Scientist: How does a nanobody grip a surface that mixes exposed hydrophobic side chains with positive charge? That is the problem at this site on the ribonuclease P protein component.

The target sequence is: MTKLTFPRELRLLTPLDFNLVFQESIRAGSPFLTLVTRKNSLNHPRLGFAIAKKQVKRAHERNRIKRLAKEYFRHHQHQFPNIDFILMAKQPVIQLNNQQLVETLDKLCQQIIKKQKN

The starting binder is: QVQLVESGGGMVQPGGSLRLSCAASGFTFSDDYMSWVRRAPGKGPEWVSYISWSSTMILYADSVKGRFTISRDNAKNTLYLQMNSLKPEDTALYYCARHDIDNGDEFYWGQGTQVTVSS

A model of the two together, with the target as the first chain:
């Protein structure tokens, strides 16, 4: 079985990178999750998180969101354009089970891809 | 222009039923999560139910689970709330709410329809 990895280069890590995405972004949102995105100048996508403690108070819930998103991103990374993604969460997200959370994330990602031009 | 027009409210005795409707226009209804939110007298807003664009994900507040059923008809751009076994604590102004997929956190609602449950 071949596994897709989530290496460090696919992670959005620096404050500068986050600031650029927030400054000029294409967004997709739901009651539970929001994607904030921006085209990058790399040859691959990147994923970062901005999950506020005010929105998702419990660490295990924040870790669950991150884990599910990393798994989703790892399996779909070759279908994405070269964009940086920041995943944010809203308080109601804690009401979603794992499959519902991934389905929401998939819808938002498909909307972002739709809004990108070839 | 985005429009959400709720209807179907009224007065009903405890144990009764009502069906609320919300006519939507001015946006791509089939792309968005929709919800019902209610505001009881003297209280802040309380979410009642969420439904995904394809109806594959449905959530209810614990206070209405088993009694209320949310549904949508994307061909008619209409959201519904079937309310059964109504209780006095269900008395509220009920709002249809749109969660705009393209604007992240944009939240739009209509003027609401009043539901009153009393003897």

Colleague: It has to cover the nonpolar parts while leaving the charges paired or in water. The target offers P31 and F32 on a loop, beside a helix bearing E103, T104, K107, Q111 and K115. Numbering runs sequentially along each chain, with no antibody scheme. Every structure and every verdict on binding here is computed, not measured.

Scientist: Let's compare each variant with the best binder so far, the parent sequence. Is M57I, in CDR2, stronger or weaker than the start?

Colleague: Far stronger, by prediction, so it becomes the parent sequence. Methionine rests against target F32, L96 and Q100, whereas isoleucine meets Q100 and E103. The shorter, branched side chain may settle better against the helix. Binder D105 also gains a salt bridge to target R27.

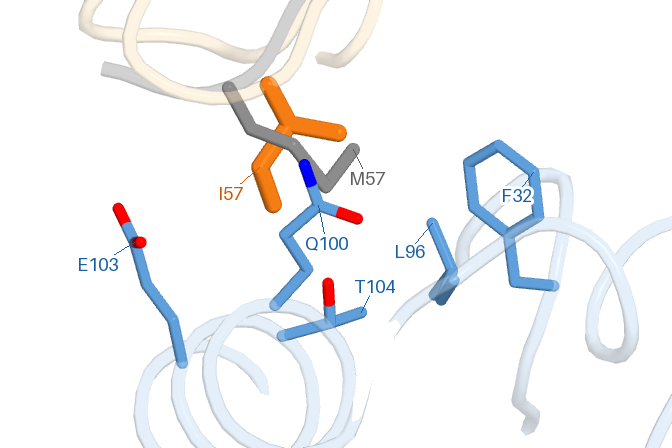
M57I near target F32, L96, Q100 and E103, with the old side chain gray, the new one orange and target residues blue. Throughout, dashed lines are the polar contacts of just the one model drawn; the text follows the consensus of the predictions, so the two can differ.

Scientist: True or false: Y33W, in CDR1, would outperform the parent sequence.

Colleague: False, it is predicted to fall far short. Tyrosine lies against target S30, P31, F32 and T104 and hydrogen-bonds to T104. The tryptophan variant has no reliable pose, so I can only infer that this parent sequence depends on tyrosine's shape or hydroxyl.

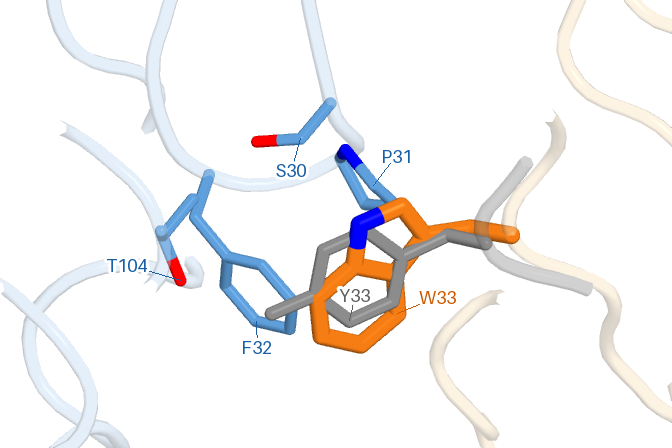
Y33W beside target S30, P31, F32 and T104.

Scientist: Predict the consequence of D31M+Y50W+W53R, across CDR1 and CDR2, for target engagement.

Colleague: Much weaker engagement is expected. In the parent sequence, D31 pairs with target K107, Y50 covers target P31 and F32, and W53 leans on target E103 and K107. The variant cannot be placed with confidence. Removing an acid and adding arginine near a lysine looks unfavorable, but no edit can be blamed alone.

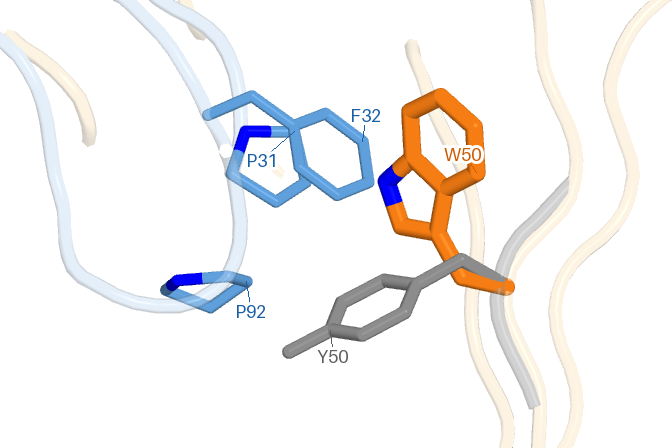
Y50W near target P31, F32 and P92, with the variant laid onto the earlier design's pose.

Scientist: Does D100L, in CDR3, make a stronger or weaker binder?

Colleague: A far weaker one in the prediction, with no dependable pose. The aspartate only grazes target G29, so contacts don't explain this. It might help shape the binder's loop.

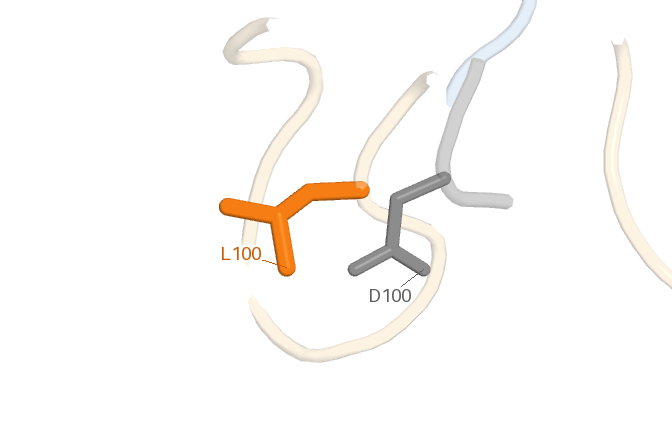
D100L, with no target residue close enough to be drawn.

Scientist: True or false: W53Y would beat the parent sequence.

Colleague: False, its computed binding is much weaker. Tryptophan spans target E103 and K107, while tyrosine keeps only K107. The larger ring probably covers this turn of helix better.

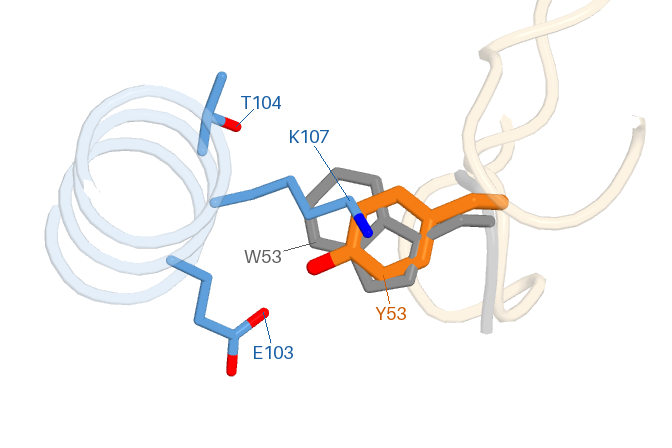
W53Y beside target E103, T104 and K107.

Scientist: What would Y50F do to engagement?

Colleague: It is predicted to weaken it greatly. Tyrosine sits against target P31 and F32, and although phenylalanine keeps the ring, no convincing pose emerges. The hydroxyl seems to matter, though the contacts don't show why.

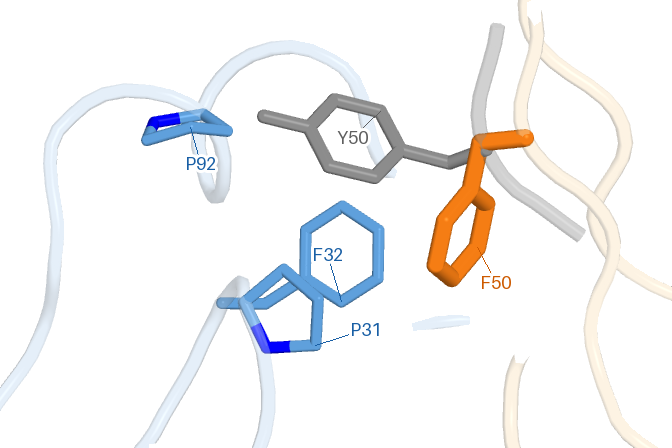
Y50F near target P31, F32 and P92.

Scientist: Is S30R+Y50P+D105F, with an edit in each CDR, stronger or weaker?

Colleague: Far weaker as modelled, and its placement is uncertain. Binder S30 brushes target K107, Y50 covers target P31 and F32, and D105 pairs with target R27. Proline removes the aromatic ring and may distort the binder's strand, but the effects cannot be separated.

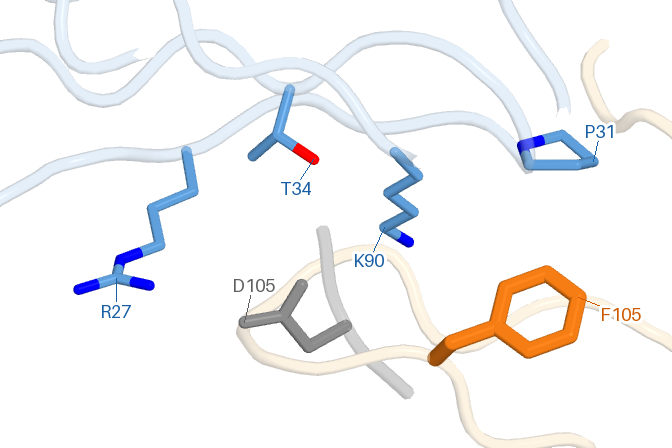
D105F near target R27, P31, T34 and K90, with the variant laid onto the earlier design's pose.

Scientist: True or false: Y33H would bind better than the parent sequence.

Colleague: False, it is expected to bind far worse, and it has no reliable pose. Histidine is smaller and more polar than tyrosine, so it may cover target S30, P31 and F32 poorly and fail to reach T104.

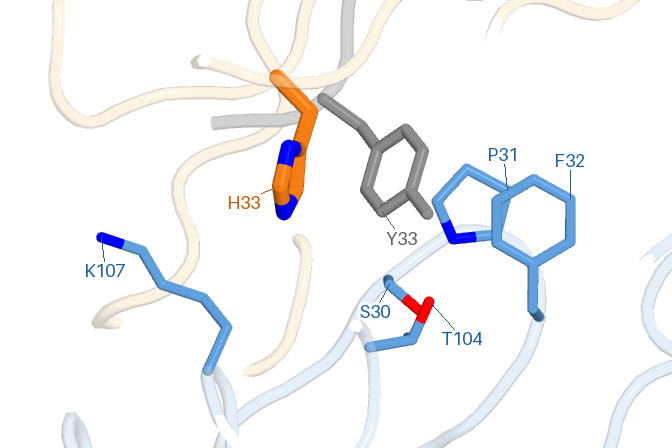
Y33H beside target S30, P31, F32 and T104.

Scientist: Predict the effect of H99D, in CDR3.

Colleague: Much weaker predicted engagement. Histidine rests on target P31, while the aspartate variant finds no trustworthy pose. A carboxylate is plausibly a poor neighbor for proline's nonpolar ring.

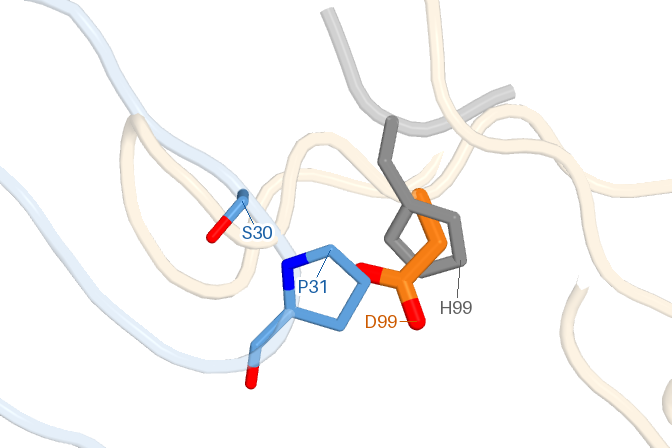
H99D near target S30 and P31, with the variant laid onto the earlier design's pose.

Scientist: Is Y33F+Y50H+L59V stronger or weaker than the parent sequence?

Colleague: Weaker, by prediction. Binder F33 keeps tyrosine's packing but cannot hydrogen-bond to target T104. Binder H50 keeps target P31 and F32 and adds P92, while binder V59, in CDR2, keeps target F32 and adds Q95. Elsewhere, binder W47 gains target Q91 and P92, and I57 gains target F32. However, binder D31, W53 and G104 lose their respective links to target K107, E103 and K90. The gains apparently don't repay the losses, though no single edit is isolated.

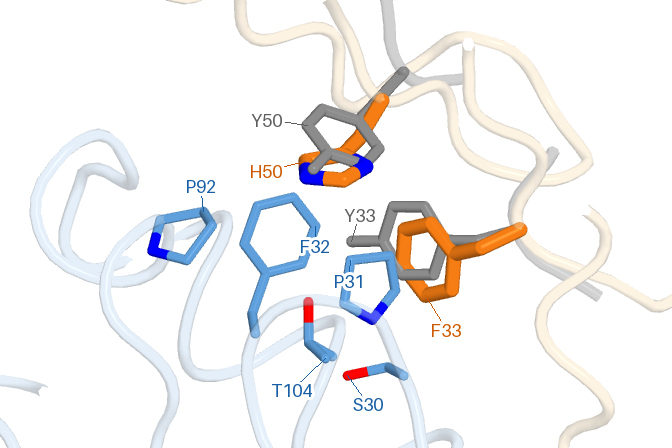
Y33F+Y50H beside target S30, P31, F32, P92 and T104.

Scientist: True or false: I101L, in CDR3, would outperform the parent sequence.

Colleague: False, it is predicted to do far worse. Isoleucine nestles against target K107, L108 and Q111, and its backbone hydrogen-bonds to that of target G29. Leucine is the same size yet yields no dependable pose, suggesting that the position of the branch matters.

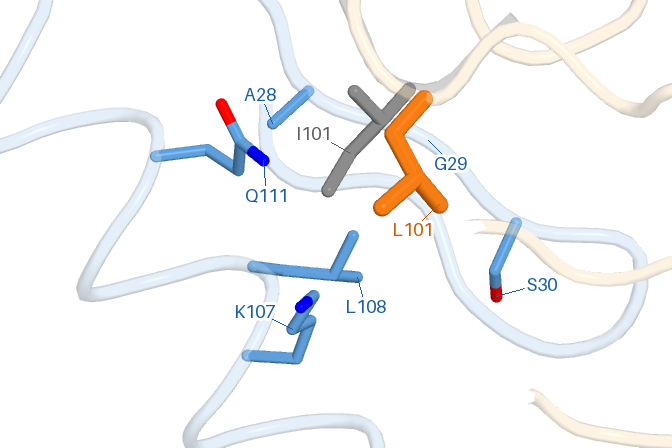
I101L among target G29, K107, L108 and Q111.

Scientist: What consequence would D31W have for engagement?

Colleague: A large predicted loss, with no settled pose. Aspartate forms a salt bridge with target K107, which a bulky, neutral ring cannot do. This lysine-rich stretch probably prefers aspartate's compact negative charge.

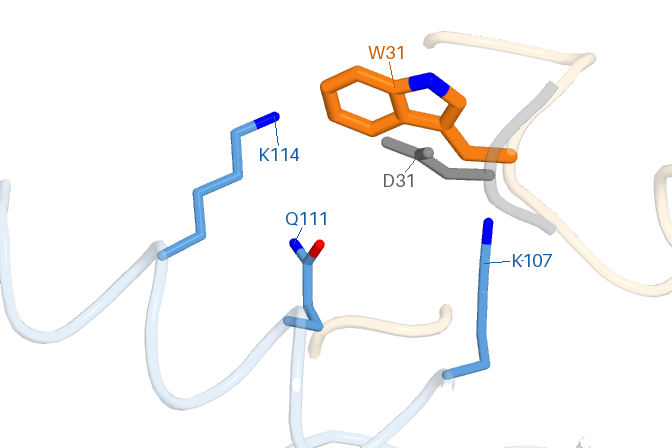
D31W near target K107, Q111 and K114.

Scientist: Is Y33W+M34D+H99F stronger or weaker?

Colleague: Far weaker in the computation, and it cannot be placed reliably. Binder Y33 and H99 both touch target P31, while M34, in CDR1, has no consistent contact. That position usually points into a nanobody's core, where charge is costly, but Y33W alone already does badly in this parent sequence.

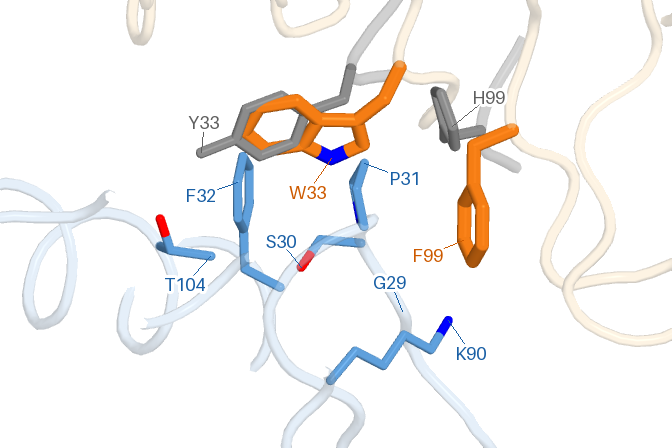
Y33W+H99F near target S30, P31, F32 and T104.

Scientist: True or false: D102R, in CDR3, would bind better.

Colleague: False, the two are predicted to roughly tie, so the parent sequence stays. Aspartate hydrogen-bonds to target Q111 and forms a salt bridge with K115, whereas arginine only skims those residues and target R27. Perhaps water competes for these polar contacts, leaving them little net value.

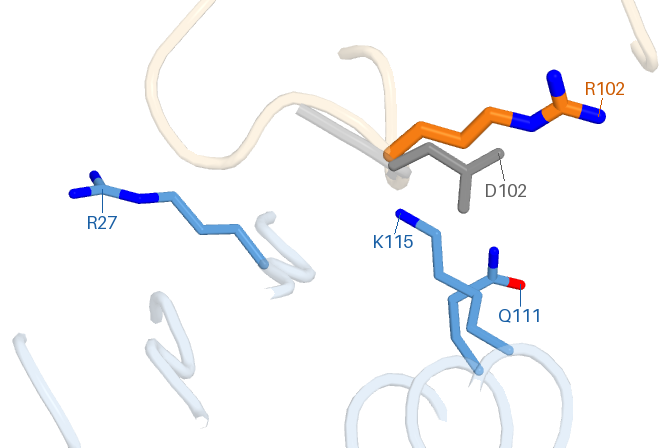
D102R near target R27, Q111 and K115.

Scientist: Predict the consequence of D105G.

Colleague: Stronger engagement is expected, and the edit joins M57I in the parent sequence. The salt bridge to target R27 goes, and glycine only lightly touches target G29, S30 and K90. Next door, however, binder G104 gains a backbone hydrogen bond to target T34. Glycine's small size and flexibility may let CDR3 settle closer.

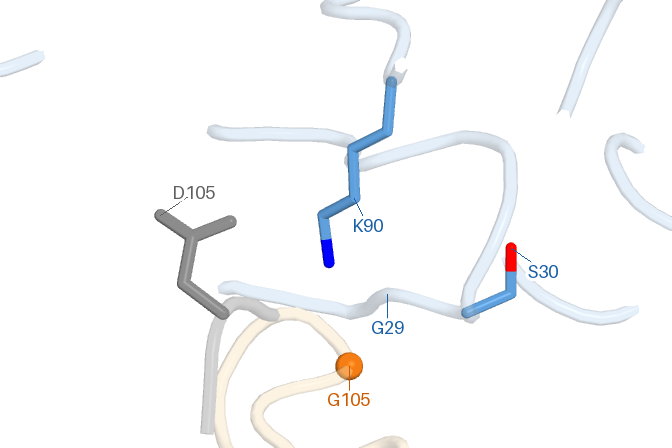
D105G near target G29, S30 and K90, with the old binder laid onto the new pose.

Scientist: On this parent sequence, is Y50F stronger or weaker?

Colleague: Far weaker again, as modelled. The ring still meets target P31 and F32, and binder I57 gains target L96. But binder Y33 loses its packing and hydrogen bond with target T104, and W53 loses target E103. The hydroxyl at binder position 50 may help orient the wider interface.

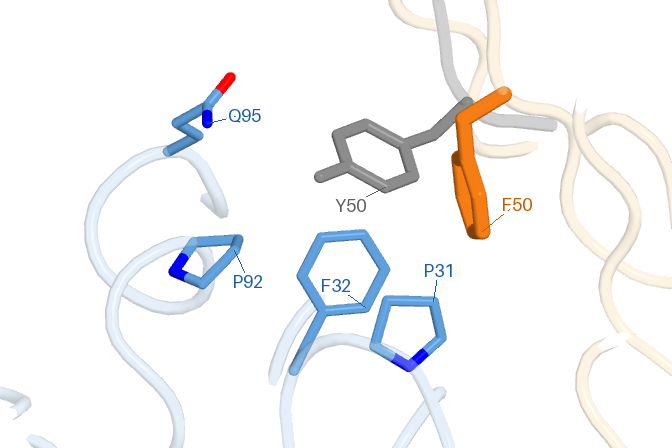
Y50F beside target P31, F32, P92 and Q95.

Scientist: True or false: Y33W would outperform the current parent sequence.

Colleague: False, predicted binding is about level, so it is not kept. Tryptophan retains target S30, P31 and F32 but gives up T104. The same edit is very costly without D105G, which suggests that the altered CDR3 makes this position more forgiving.

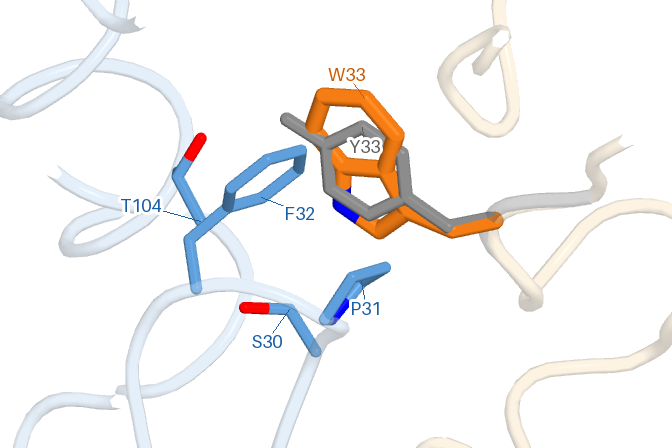
Y33W with target S30, P31, F32 and T104.

Scientist: What would D31E+Y50S+D100Y do to engagement?

Colleague: It is expected to weaken it greatly. In the parent sequence, D31 pairs with target K107, Y50 covers target P31 and F32, and D100 grazes target G29. The variant has no credible pose to compare. Glutamate keeps the charge but reaches farther, serine gives up a ring, and tyrosine adds bulk to CDR3, so any of them could contribute.

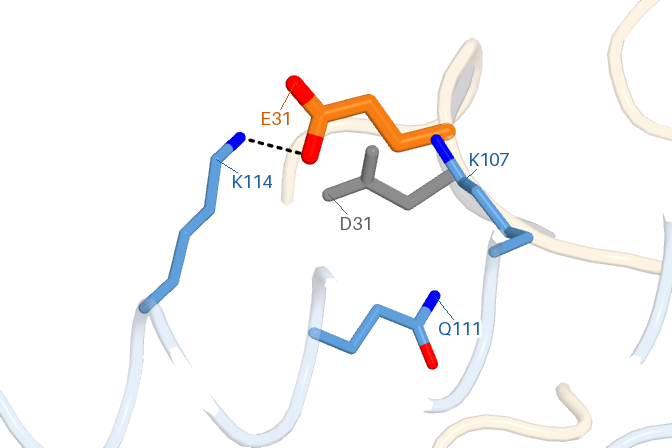
D31E near target K107, Q111 and K114.

Scientist: Is Y33W+T56S+F107V stronger or weaker than the parent sequence?

Colleague: Stronger, by prediction, and all three edits are carried forward. Binder W33 again covers target S30, P31 and F32 without T104, which binder W53 now touches. In CDR2, S56 keeps threonine's hydrogen bond to target E103. Binder position 107, in CDR3, makes no consistent contact before or after. Since Y33W alone ties, T56S, F107V or some combination of the edits presumably supplies the gain.

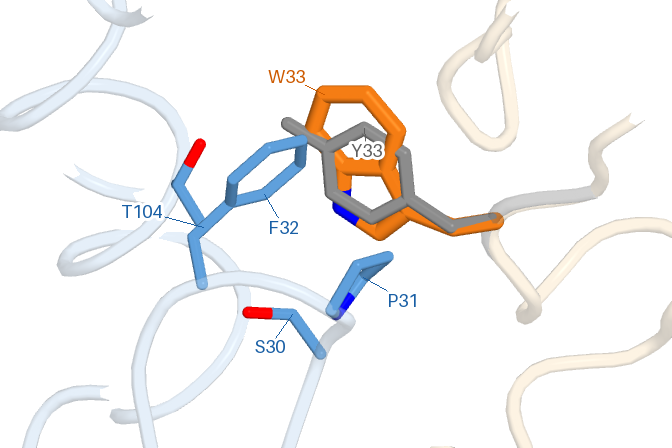
Y33W beside target S30, P31, F32 and T104.

Scientist: Which design comes out best overall?

Colleague: That last variant, which carries Y33W+T56S+M57I+D105G+F107V. It is predicted to bind far better than the start, and its interface is modelled with confidence.

Its sequence is: QVQLVESGGGMVQPGGSLRLSCAASGFTFSDDWMSWVRRAPGKGPEWVSYISWSSSIILYADSVKGRFTISRDNAKNTLYLQMNSLKPEDTALYYCARHDIDNGGEVYWGQGTQVTVSS

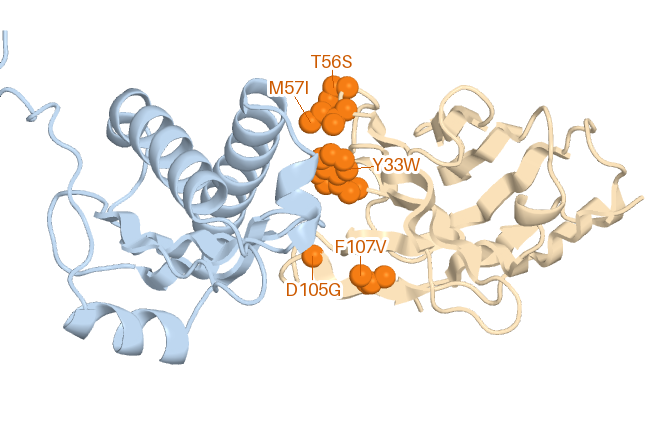
The whole final complex, with the target pale blue, the binder pale orange and the side chains that differ from the start as orange spheres.

Scientist: So what does this target want from a binder?

Colleague: The predictions favor rings around the target's P31 and F32 loop, supplied by binder W33, Y50 and H99, with L59 alongside. Position 50 prefers tyrosine, hydroxyl included. Position 33 takes tyrosine, or tryptophan once binder G105 is present.

Along the target helix, they favor the broad ring of binder W53 and isoleucines at binder positions 57 and 101. Binder D31 pairs with target K107 and K114, and a small hydroxyl side chain at position 56 meets target E103. In CDR3, glycine is preferred at 105, beside the backbone bonds from binder G104 to target T34 and K90, while position 102 accepts either aspartate or arginine.

The predictions argue against shrinking binder W53, moving the branch of I101, putting an acid at 99, or trading binder D31 or D100 for a bulky hydrophobic residue. At this site, even conservative edits can carry a large predicted cost.